The starting design is an antibody Fv, a heavy and a light variable domain, set against a lipocalin-like domain-containing protein from Persicobacter. Everything here is computed rather than measured: the complexes are models, and the binding outcomes are predictions drawn from them.

Target: MNPDGIWNYMEDFGYGKSFGTVEIKSANGIISGIFQLREESEGEAPFEVELKARGKIEDNHLKLQATDYKITKGDPEMDYQLDSWDGQIINDQLIVGEAEDAQGVLGIFTFKREKA

Starting design: VH: QVQLQQSDAELVKPGASVKISCKASGYIDIVDIIHWAKQKPEQGLEWIGYIFPYVNLGKYNEKFKGKATLTADKSSSTAYMQLNSLTSEDSAVYFCKRNTIGHWGQGTTLTVSS VL: DIQMTQSPASLSVSVGETVTITCRASENIGSSLAWYQQKQGKSPQLLVYASSKLADGVPSRFSGSGSGTQYSLKINSLQSEDFGSYYCQHTTTSPTTFGGGTRLEIK

The predicted pose of the binder on its target:
């Protein structure tokens, strides 16, 4: 499957959620992504973050590792922990899986394409 | 305030199969999962796996592959665990739990007796 | 797989004492640790999540701490309703394994 394009992102990590978009590009077996996310957690001010990630597809799994972040709305001095993603490709419209960071609880995420 | 209601206790013979249900009282979201765990008397909890109900996709502890099959029906907000080729080692209380840090069902006692 | 080593396996204590239960993870799990209390014949009940956050309705005599690979659950001024079993669980990646449990008994 070709993962390129814009995907809707949702994640639930128990005490909060994250949602937005992911733009995926692939070249020479290397996949890059740009996430534009809003995060909302219990008892904390919401913020927005842009993440850059790199990874690959292996055994029908999309595996991504965040490499950089930029707080685009909220406290620019925030120490944001970079995520990793392991998603199983369900079909051309849906990827589901686990996301984790060093401070968090196991997140459950989806990439879902906008209606074709 | 999601509540999980599990099916009633089962008494079965060795070699049989059993299907345990876990019904959520609320809406199942695209990001929800249902975990399953096993607890034998006077022993700890073992994680069996989880089901992604929205897409009916299970992930398993290697120890339980072939023993347990996880399924779900998102329209009824119900997850299922089938246990095959039952032996006395399968006698335990089985719990479901919504999400990684969520609410537990009340448990279903399985007794495998000849 | 991440292994969780919980100690002690059992503990006899009196009402009013302070108890500490520990868990060690075989690799760094950050803050991704939960603690549960289980009364005999009942399902586990969440006490602590994200290593140190108290679940709703849990008395303030319970506290969780730790990061990296070492974690503790502390019960100050133990009450009669606190006897039972306690489990830790890491919540980083699948499989989300449990510690072996601690049975807390009245002395």
């Amino acid at each position: 499957m070709n993962p390129d394009g814009i995907w809707n992102y949702m994640e639930d990590f128990g005490y909060g959620k994250s949602f937005g978009t992911v733009e995926i590009k692939s070249a020479n077996g290397i996949i890059s992504g740009i996430f534009q996310l809003r995060e909302e957690s219990e008892g904390e001010a919401p913020f927005e973050v842009e993440l850059k990630a790199r990874g690959k597809i292996e055994d029908n799994h999309l595996k991504l590792q965040a490499t950089d972040y930029k707080i685009t709305k909220g406290d620019p001095e925030m120490d944001y922990q970079l995520d990793s993603w392991d998603g199983q490709i369900i079909n051309d419209q849906l990827i589901v899986g686990e996301a984790e960071d060093a401070q968090g609880v196991l997140g459950i995420f989806t990439f879902k394409r906008e209606k074709a | 305030q999601v509540q999980l209601q599990q099916s009633d206790a089962e008494l079965v013979k060795p070699g049989a199969s059993v299907k345990i249900s876990c019904k959520a009282s609320g809406y199942i979201d695209i990001v929800d999962i249902i975990h399953w765990a096993k607890q034998k008397p006077e022993q700890g909890l073992e994680w069996i796996g989880y089901i992604f109900p929205y897409v009916n996709l299970g992930k398993y502890n290697e120890k339980f592959k072939g023993k347990a099959t996880l399924t779900a029906d998102k329209s009824s907000s119900t997850a299922y665990m089938q246990l095959n080729s039952l032996t006395s080692e399968d006698s335990a209380v089985y719990f479901c739990k919504r999400n990684t840090i969520g609410h537990w069902g009340q448990g279903t006692t399985l007794t495998v007796s000849s | 797989d991440i292994q969780m080593t919980q100690s002690p396996a059992s503990l006899s204590v009196s009402v009013g004492e302070t108890v500490t239960i520990t868990c060690r993870a075989s690799e760094n799990i950050g803050s991704s640790l939960a603690w549960y209390q289980q009364k005999q014949g009942k399902s586990p009940q969440l006490l602590v999540y994200a290593s140190s956050k108290l679940a709703d309705g849990v008395p303030s005599r319970f506290s969780g701490s730790g990061s990296g690979t070492q974690y503790s659950l502390k019960i100050n001024s133990l009450q009669s309703e606190d006897f039972g079993s306690y489990y830790c669980q890491h919540t980083t990646t699948s499989p989300t394994t449990f510690g072996g449990g601690t049975r807390l008994e009245i002395k």

Numbering runs sequentially along each chain. Binder residues are marked heavy or light, and unmarked residues belong to the target.

Heavy I30, V31, I33 and F52 cover a largely nonpolar stretch of strands around M10, V96, I108 and T110. Heavy Y50 and light S94 hydrogen-bond to E98, light T91 pairs backbones with L106, and heavy D32 sits near the like-charged D12. Each trial modifies the best design so far, called the template.

## Trial 1: Heavy 101

Problem: Heavy I101, in CDR-H3, packs against V105. Is heavy I101L an improvement or a regression?

Solution: A predicted improvement, and it becomes the template. Leucine keeps V105 and also reaches G14. Moving the branch farther from the backbone probably suits the space beside this glycine.

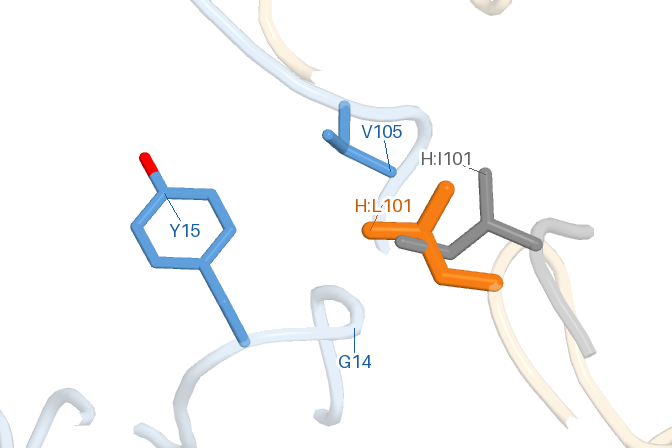
Heavy I101L near G14, Y15 and V105, with the old side chain gray, the new one orange and target residues blue. Throughout, dashed lines are the polar contacts of just the one model drawn; the text counts only contacts that most of the models share.

## Trial 2: Aromatics and aliphatics

Problem: Heavy F52 rests on V96, G97 and I108. Light S32 bonds to the backbone of D101 and G104, light Y49 meets Y15, and light T93 meets E100. Do heavy F52W and light S32I, Y49W and T93V damage the interface?

Solution: Yes, predicted binding suffers badly, and no reliable pose emerges. The larger side chains may crowd the interface, but no single culprit can be named.

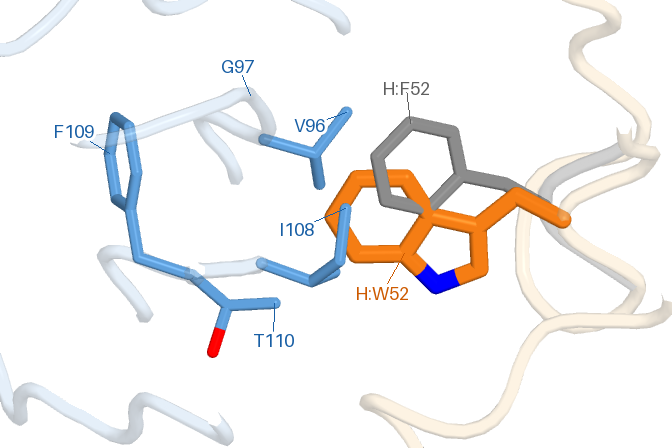
Heavy F52W with V96, G97 and I108.

## Trial 3: Across the heavy loops

Problem: Heavy I30 touches M10, L94 and T110, heavy Y50 bonds to E98, and heavy L101 meets G14 and V105. How do heavy I30T, Y50K and L101F affect affinity?

Solution: Predicted affinity falls sharply, with no dependable model of the complex. Lysine could complement E98 in principle, but any benefit may be outweighed by disturbed packing.

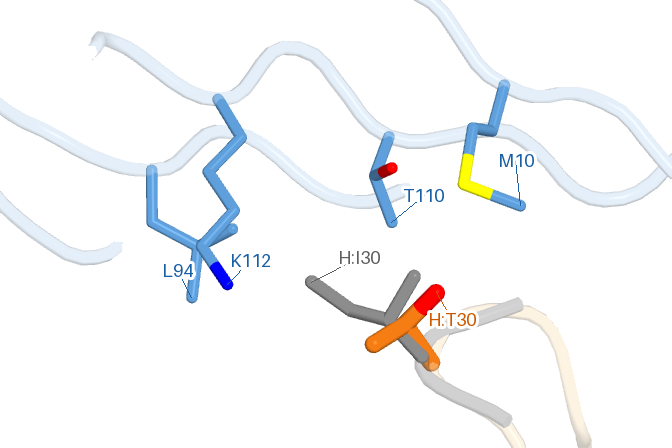
Heavy I30T with M10, L94, T110 and K112.

## Trial 4: Light 93

Problem: Light T93, in CDR-L3, lies against E100. With light T93N, is binding increased, decreased or unchanged?

Solution: Essentially unchanged in the prediction, so the template stays. Asparagine only grazes E98, E100 and L106, suggesting that threonine's packing contributes little.

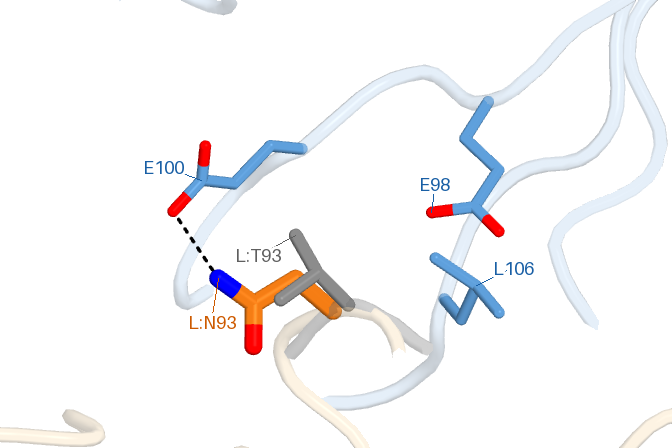
Light T93N with E98, E100 and L106.

## Trial 5: Two charges and a serine

Problem: Heavy L57 packs against Q88, heavy T100 against V105, and light I29 brushes A102. Do heavy L57R and T100E with light I29S improve on the template?

Solution: No, this is a large predicted regression, and the pose is uncertain. A glutamate beside nonpolar V105, on an already acidic surface, is one plausible liability.

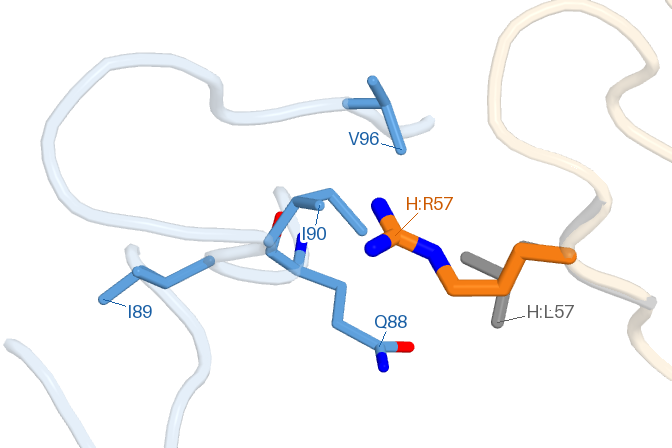
Heavy L57R, laid onto the template's pose, with Q88, I90 and V96.

## Trial 6: Polar side chains

Problem: Heavy L101 contacts G14 and V105, light G30 skims A102 and Q103, light Y49 meets Y15, and light T93 meets E100. Is the interface harmed by heavy L101T with light G30N, Y49H and T93D?

Solution: Yes, binding is expected to suffer severely, and the model finds no convincing placement. Aspartate may repel E100 while the smaller side chains give up packing.

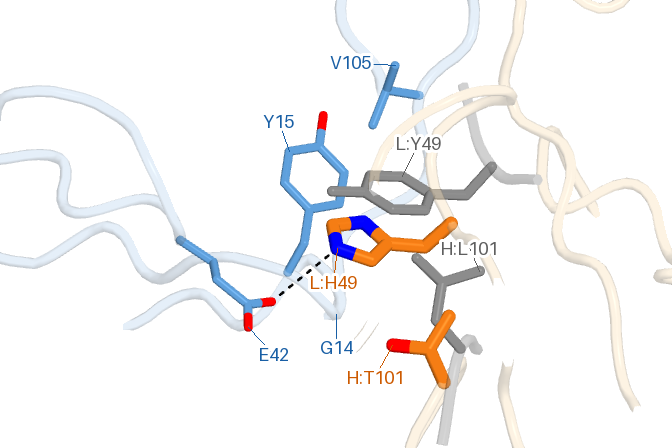
Light Y49H and heavy L101T with G14, Y15, E42 and V105.

## Trial 7: Two trims and a lysine

Problem: Heavy I33 packs against I108, light A55 has no steady partner, and light T92 grazes L106. What do heavy I33V and light A55K and T92S do to affinity?

Solution: Predicted affinity increases, and all three enter the template. Light S92 hydrogen-bonds to the backbone of G104 and pairs backbones with L106. Heavy V33 keeps I108, which heavy V31 and Y50 now also touch, though CDR-H3 loses V105. Light K55 finds no steady partner. The smaller residues may let the loops settle closer, but the credit cannot be divided.

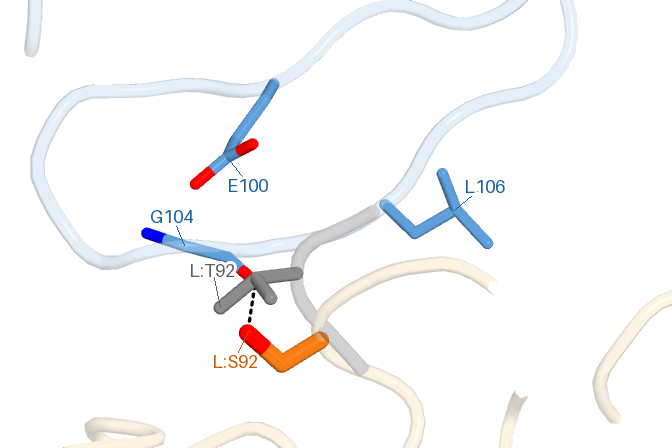
Light T92S with E100, G104 and L106.

## Trial 8: Light 92

Problem: Light S92 bonds to the backbone of G104 and L106. Does light S92V raise binding, lower it or leave it alone?

Solution: Predicted binding is about the same, and serine stays. Valine exchanges those bonds for packing on E100. CDR-H3 regains V105 while light Y49 loses E42, so gains and losses may cancel.

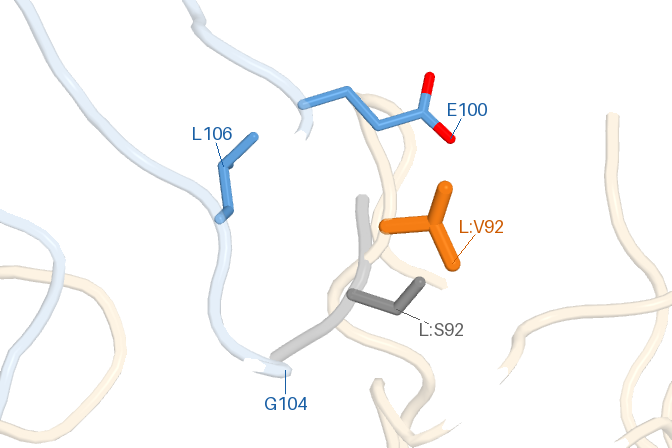
Light S92V with E100, G104 and L106.

## Trial 9: Light 29

Problem: Light I29, in CDR-L1, only brushes Q103. Is light I29V a step forward or back?

Solution: Neither; it is predicted to perform on par and is not kept. Valine is just as peripheral, so the missing carbon probably matters little.

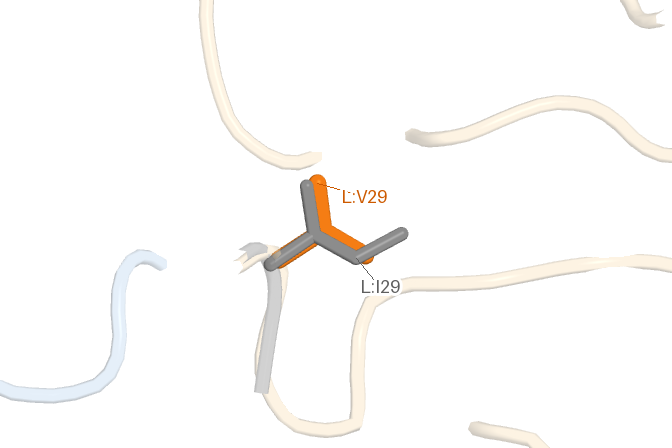
Light I29V, with no target residue close enough to draw.

## Trial 10: Edges of the site

Problem: Heavy I30 rests on L94 and T110, heavy L57 on Q88, and light S94 bonds to E98. Do heavy I30W and L57I with light S94A hurt the interface?

Solution: Yes, predicted binding drops steeply. Tryptophan spreads over N8, M10, T110 and K112, and heavy I57 meets I90. However, heavy V31 loses E11, I108 and F109, and alanine cannot bond to E98. The new packing seems to come at the expense of more central contacts.

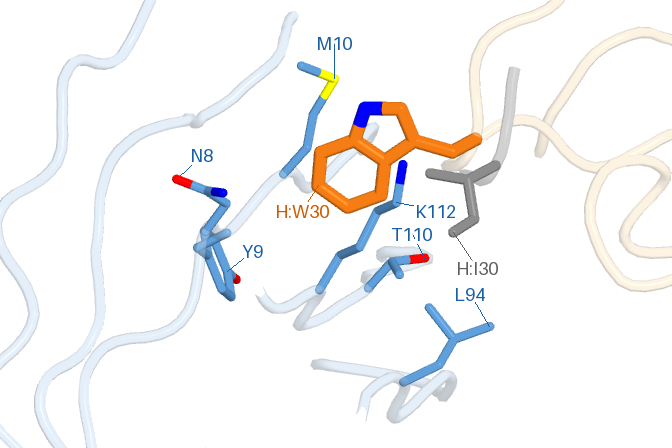
Heavy I30W with N8, M10, L94, T110 and K112.

## Trial 11: Methionine, glycine and arginine

Problem: Heavy L101 touches G14, light Y49 packs against Y15 and bonds to E42, and light S92 bonds to G104 and L106. How does affinity respond to heavy L101M with light Y49G and S92R?

Solution: Computed affinity decreases. Methionine keeps G14, and arginine trades serine's bonds for a salt bridge with E100. Glycine makes no steady contact, so losing the tyrosine is a plausible cost, though it is not tested alone.

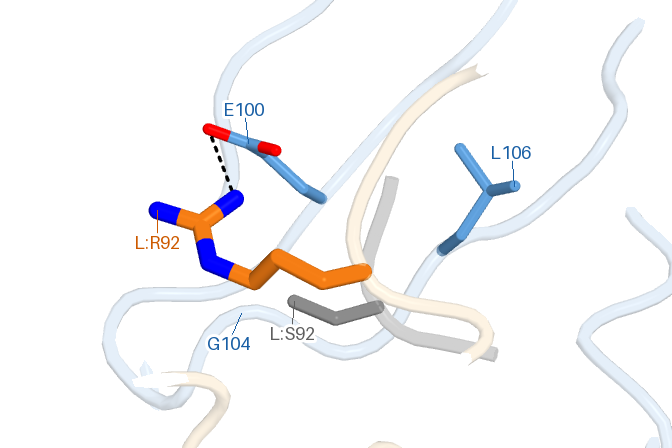
Light S92R with E100, G104 and L106.

## Trial 12: CDR-L3 and two heavy positions

Problem: Heavy D29 skims M10, heavy L57 meets Q88, light S94 bonds to E98, and light T96 skims L106. With heavy D29I and L57N plus light S94R and T96I, does binding rise, fall or hold?

Solution: It is predicted to fall a long way, with no trustworthy pose. Arginine may be too long for a spot where serine already reaches E98, but the cause is unresolved.

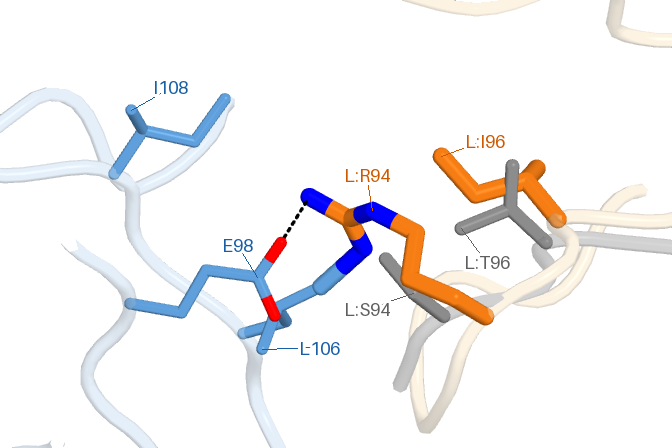
Light S94R and T96I with E98, L106 and I108.

## Trial 13: Small residues

Problem: Heavy V33 packs against I108, light S92 bonds to G104 and L106, and light T93 grazes L106. Are heavy V33A and light S92T and T93A an improvement or a regression?

Solution: A large predicted regression. Alanine still touches I108, but heavy V31 loses it, and light 92 and 93 make only glancing contacts. Since trial 8 tolerates losing serine's bonds, looser heavy-chain packing may be part of the explanation.

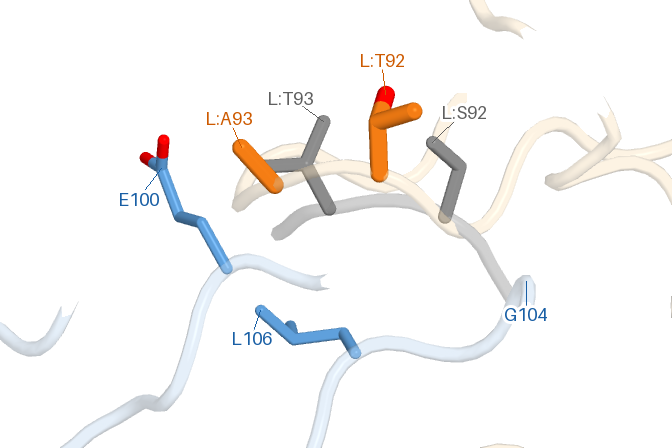
Light S92T and T93A with E100, G104 and L106.

## Trial 14: Both interface tyrosines

Problem: Heavy Y50 engages E98 and I108, and light Y49 engages Y15 and E42. Heavy D29 and light T96 brush M10 and L106, respectively. Do heavy D29F and Y50R with light Y49F and T96S damage binding?

Solution: Yes, the predicted loss is large and the pose unreliable. Phenylalanine lacks the hydroxyl for E42, and arginine may be a poor cover for I108.

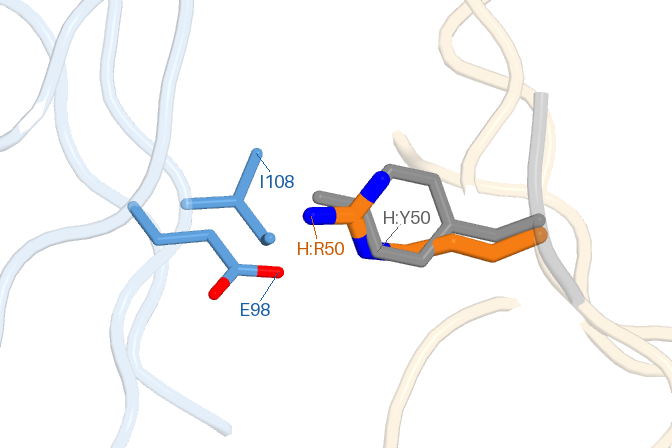
Heavy Y50R, laid onto the template's pose, with E98 and I108.

## Trial 15: Tyrosine, glycine and threonine

Problem: Heavy L57 touches Q88, light S32 bonds to the backbone of G104, and light S94 bonds to E98. What is the effect on affinity of heavy L57Y with light S32G and S94T?

Solution: Affinity is predicted to increase, and this becomes the template. Tyrosine spans Q88, I90 and V96, while threonine keeps the E98 bond and adds packing. Glycine gives up its bond, but neighboring light S31 now pairs backbones with Q103. Broader nonpolar cover and a closer CDR-L1 may both help.

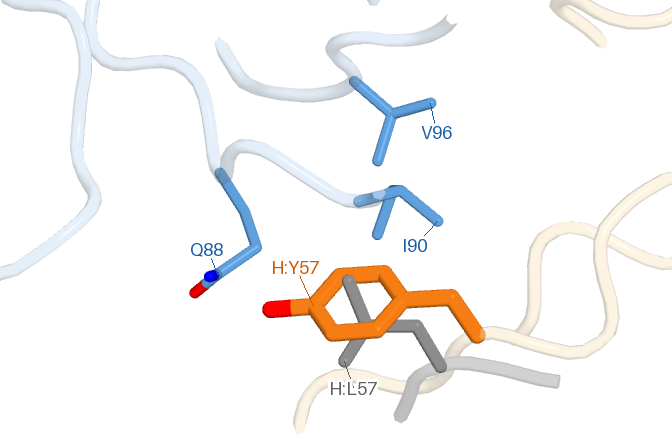
Heavy L57Y with Q88, I90 and V96.

## Trial 16: CDR-H2 and beyond

Problem: Heavy F52 covers V96 and I108, heavy Y54 skims K112, heavy L101 meets G14, and light K53 skims Y15 and E44. Is binding increased, decreased or unchanged by heavy F52E, Y54F and L101M with light K53R?

Solution: Greatly decreased, the model predicts. Arginine forms a salt bridge with E44, methionine engages G14, Y15 and E42, and heavy F54 stays marginal. Glutamate, though, hardly reaches I108, and heavy I30 and V31 lose packing. A charge on this nonpolar patch is the likeliest cause.

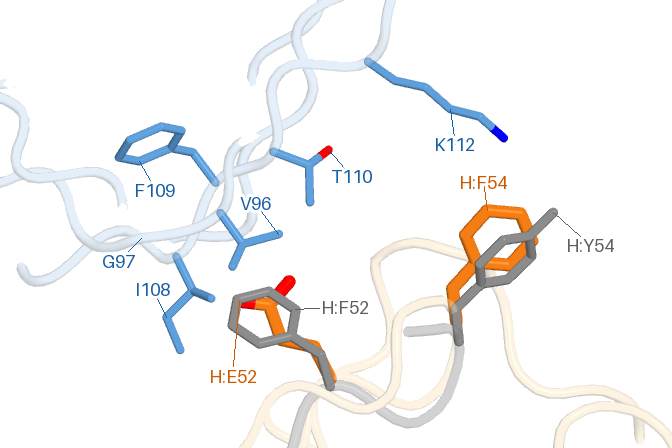
Heavy F52E and Y54F with V96, I108, T110 and K112.

## Trial 17: Light loops and heavy 55

Problem: Heavy V55 rests on L94, light S31 and T91 pair backbones with Q103 and L106 respectively, and light T93 grazes E100 and L106. Do heavy V55I and light S31I, T91H and T93R move the design forward or back?

Solution: Forward, by prediction, and all four join the template. Heavy I55 extends to V96, light I31 packs against Q103 and V105, and light R93 forms a salt bridge with E100. Both backbone pairings survive, and light S92 bonds to E100 and L106. The group probably gains by adding matched chemistry around those pairings.

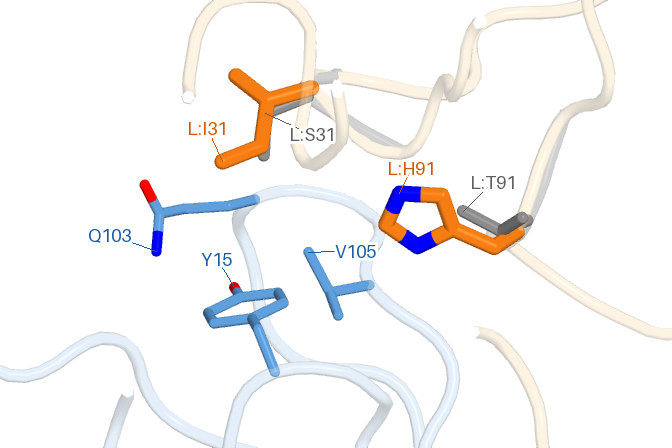
Light S31I and T91H with Y15, Q103 and V105.

## Trial 18: Heavy 33

Problem: Heavy V33, in CDR-H1, packs against I108. Does heavy V33T damage the interface?

Solution: Yes, predicted binding suffers, so valine stays. Threonine still touches I108, but light Y49 loses its bond to E42 and light S92 its pairing with L106. As the shapes are nearly identical, the likely problem is a hydroxyl in nonpolar surroundings.

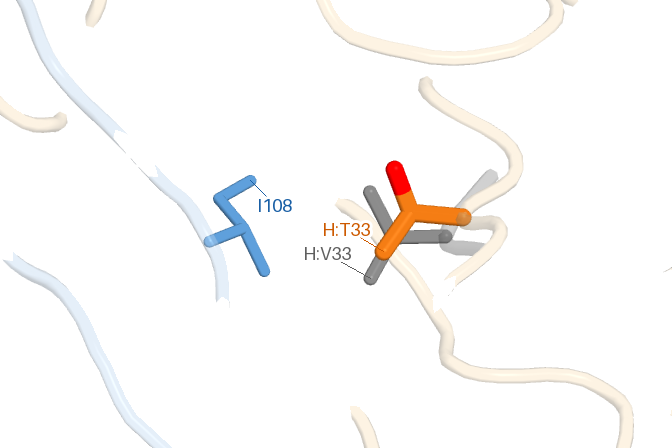
Heavy V33T with I108.

## What this target wants

The best design comes from trial 17 and is predicted to bind far better than the start, with a confidently modeled interface. It carries heavy I33V, V55I, L57Y and I101L, and light S31I, S32G, A55K, T91H, T92S, T93R and S94T.

Final design: VH: QVQLQQSDAELVKPGASVKISCKASGYIDIVDVIHWAKQKPEQGLEWIGYIFPYINYGKYNEKFKGKATLTADKSSSTAYMQLNSLTSEDSAVYFCKRNTLGHWGQGTTLTVSS VL: DIQMTQSPASLSVSVGETVTITCRASENIGIGLAWYQQKQGKSPQLLVYASSKLKDGVPSRFSGSGSGTQYSLKINSLQSEDFGSYYCQHHSRTPTTFGGGTRLEIK

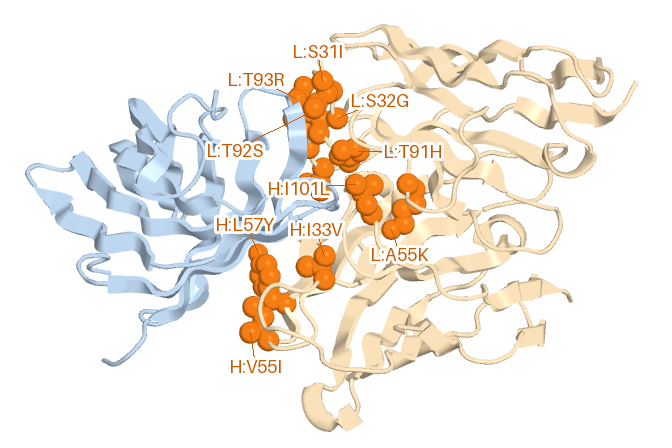
The final complex, with the target pale blue, the binder pale orange and side chains that differ from the start as orange spheres.

The predictions favor nonpolar cover over the strands: medium aliphatics at heavy 30, 31, 33 and 55, and aromatics at heavy 52 and 57, facing M10, I90, L94, V96, I108 and T110. Leucine suits heavy 101 beside G14, and isoleucine suits light 31 beside V105.

The acidic residues are met by hydroxyls and positive charges. Heavy Y50, heavy K59 and light T94 engage E98, light S92 and R93 engage E100, light Y49 and K55 engage E42, and light K53 pairs with E44. Backbone pairing from CDR-L1 and CDR-L3 holds Q103 and L106.

The models disfavor polarity at heavy 33. With less certainty, because these substitutions come in groups, they also disfavor charge at heavy 52, tryptophan at heavy 30, replacing heavy Y50 or light Y49, and losing the hydroxyl at light 94. A new salt bridge is not expected to rescue a design that gives up its central packing.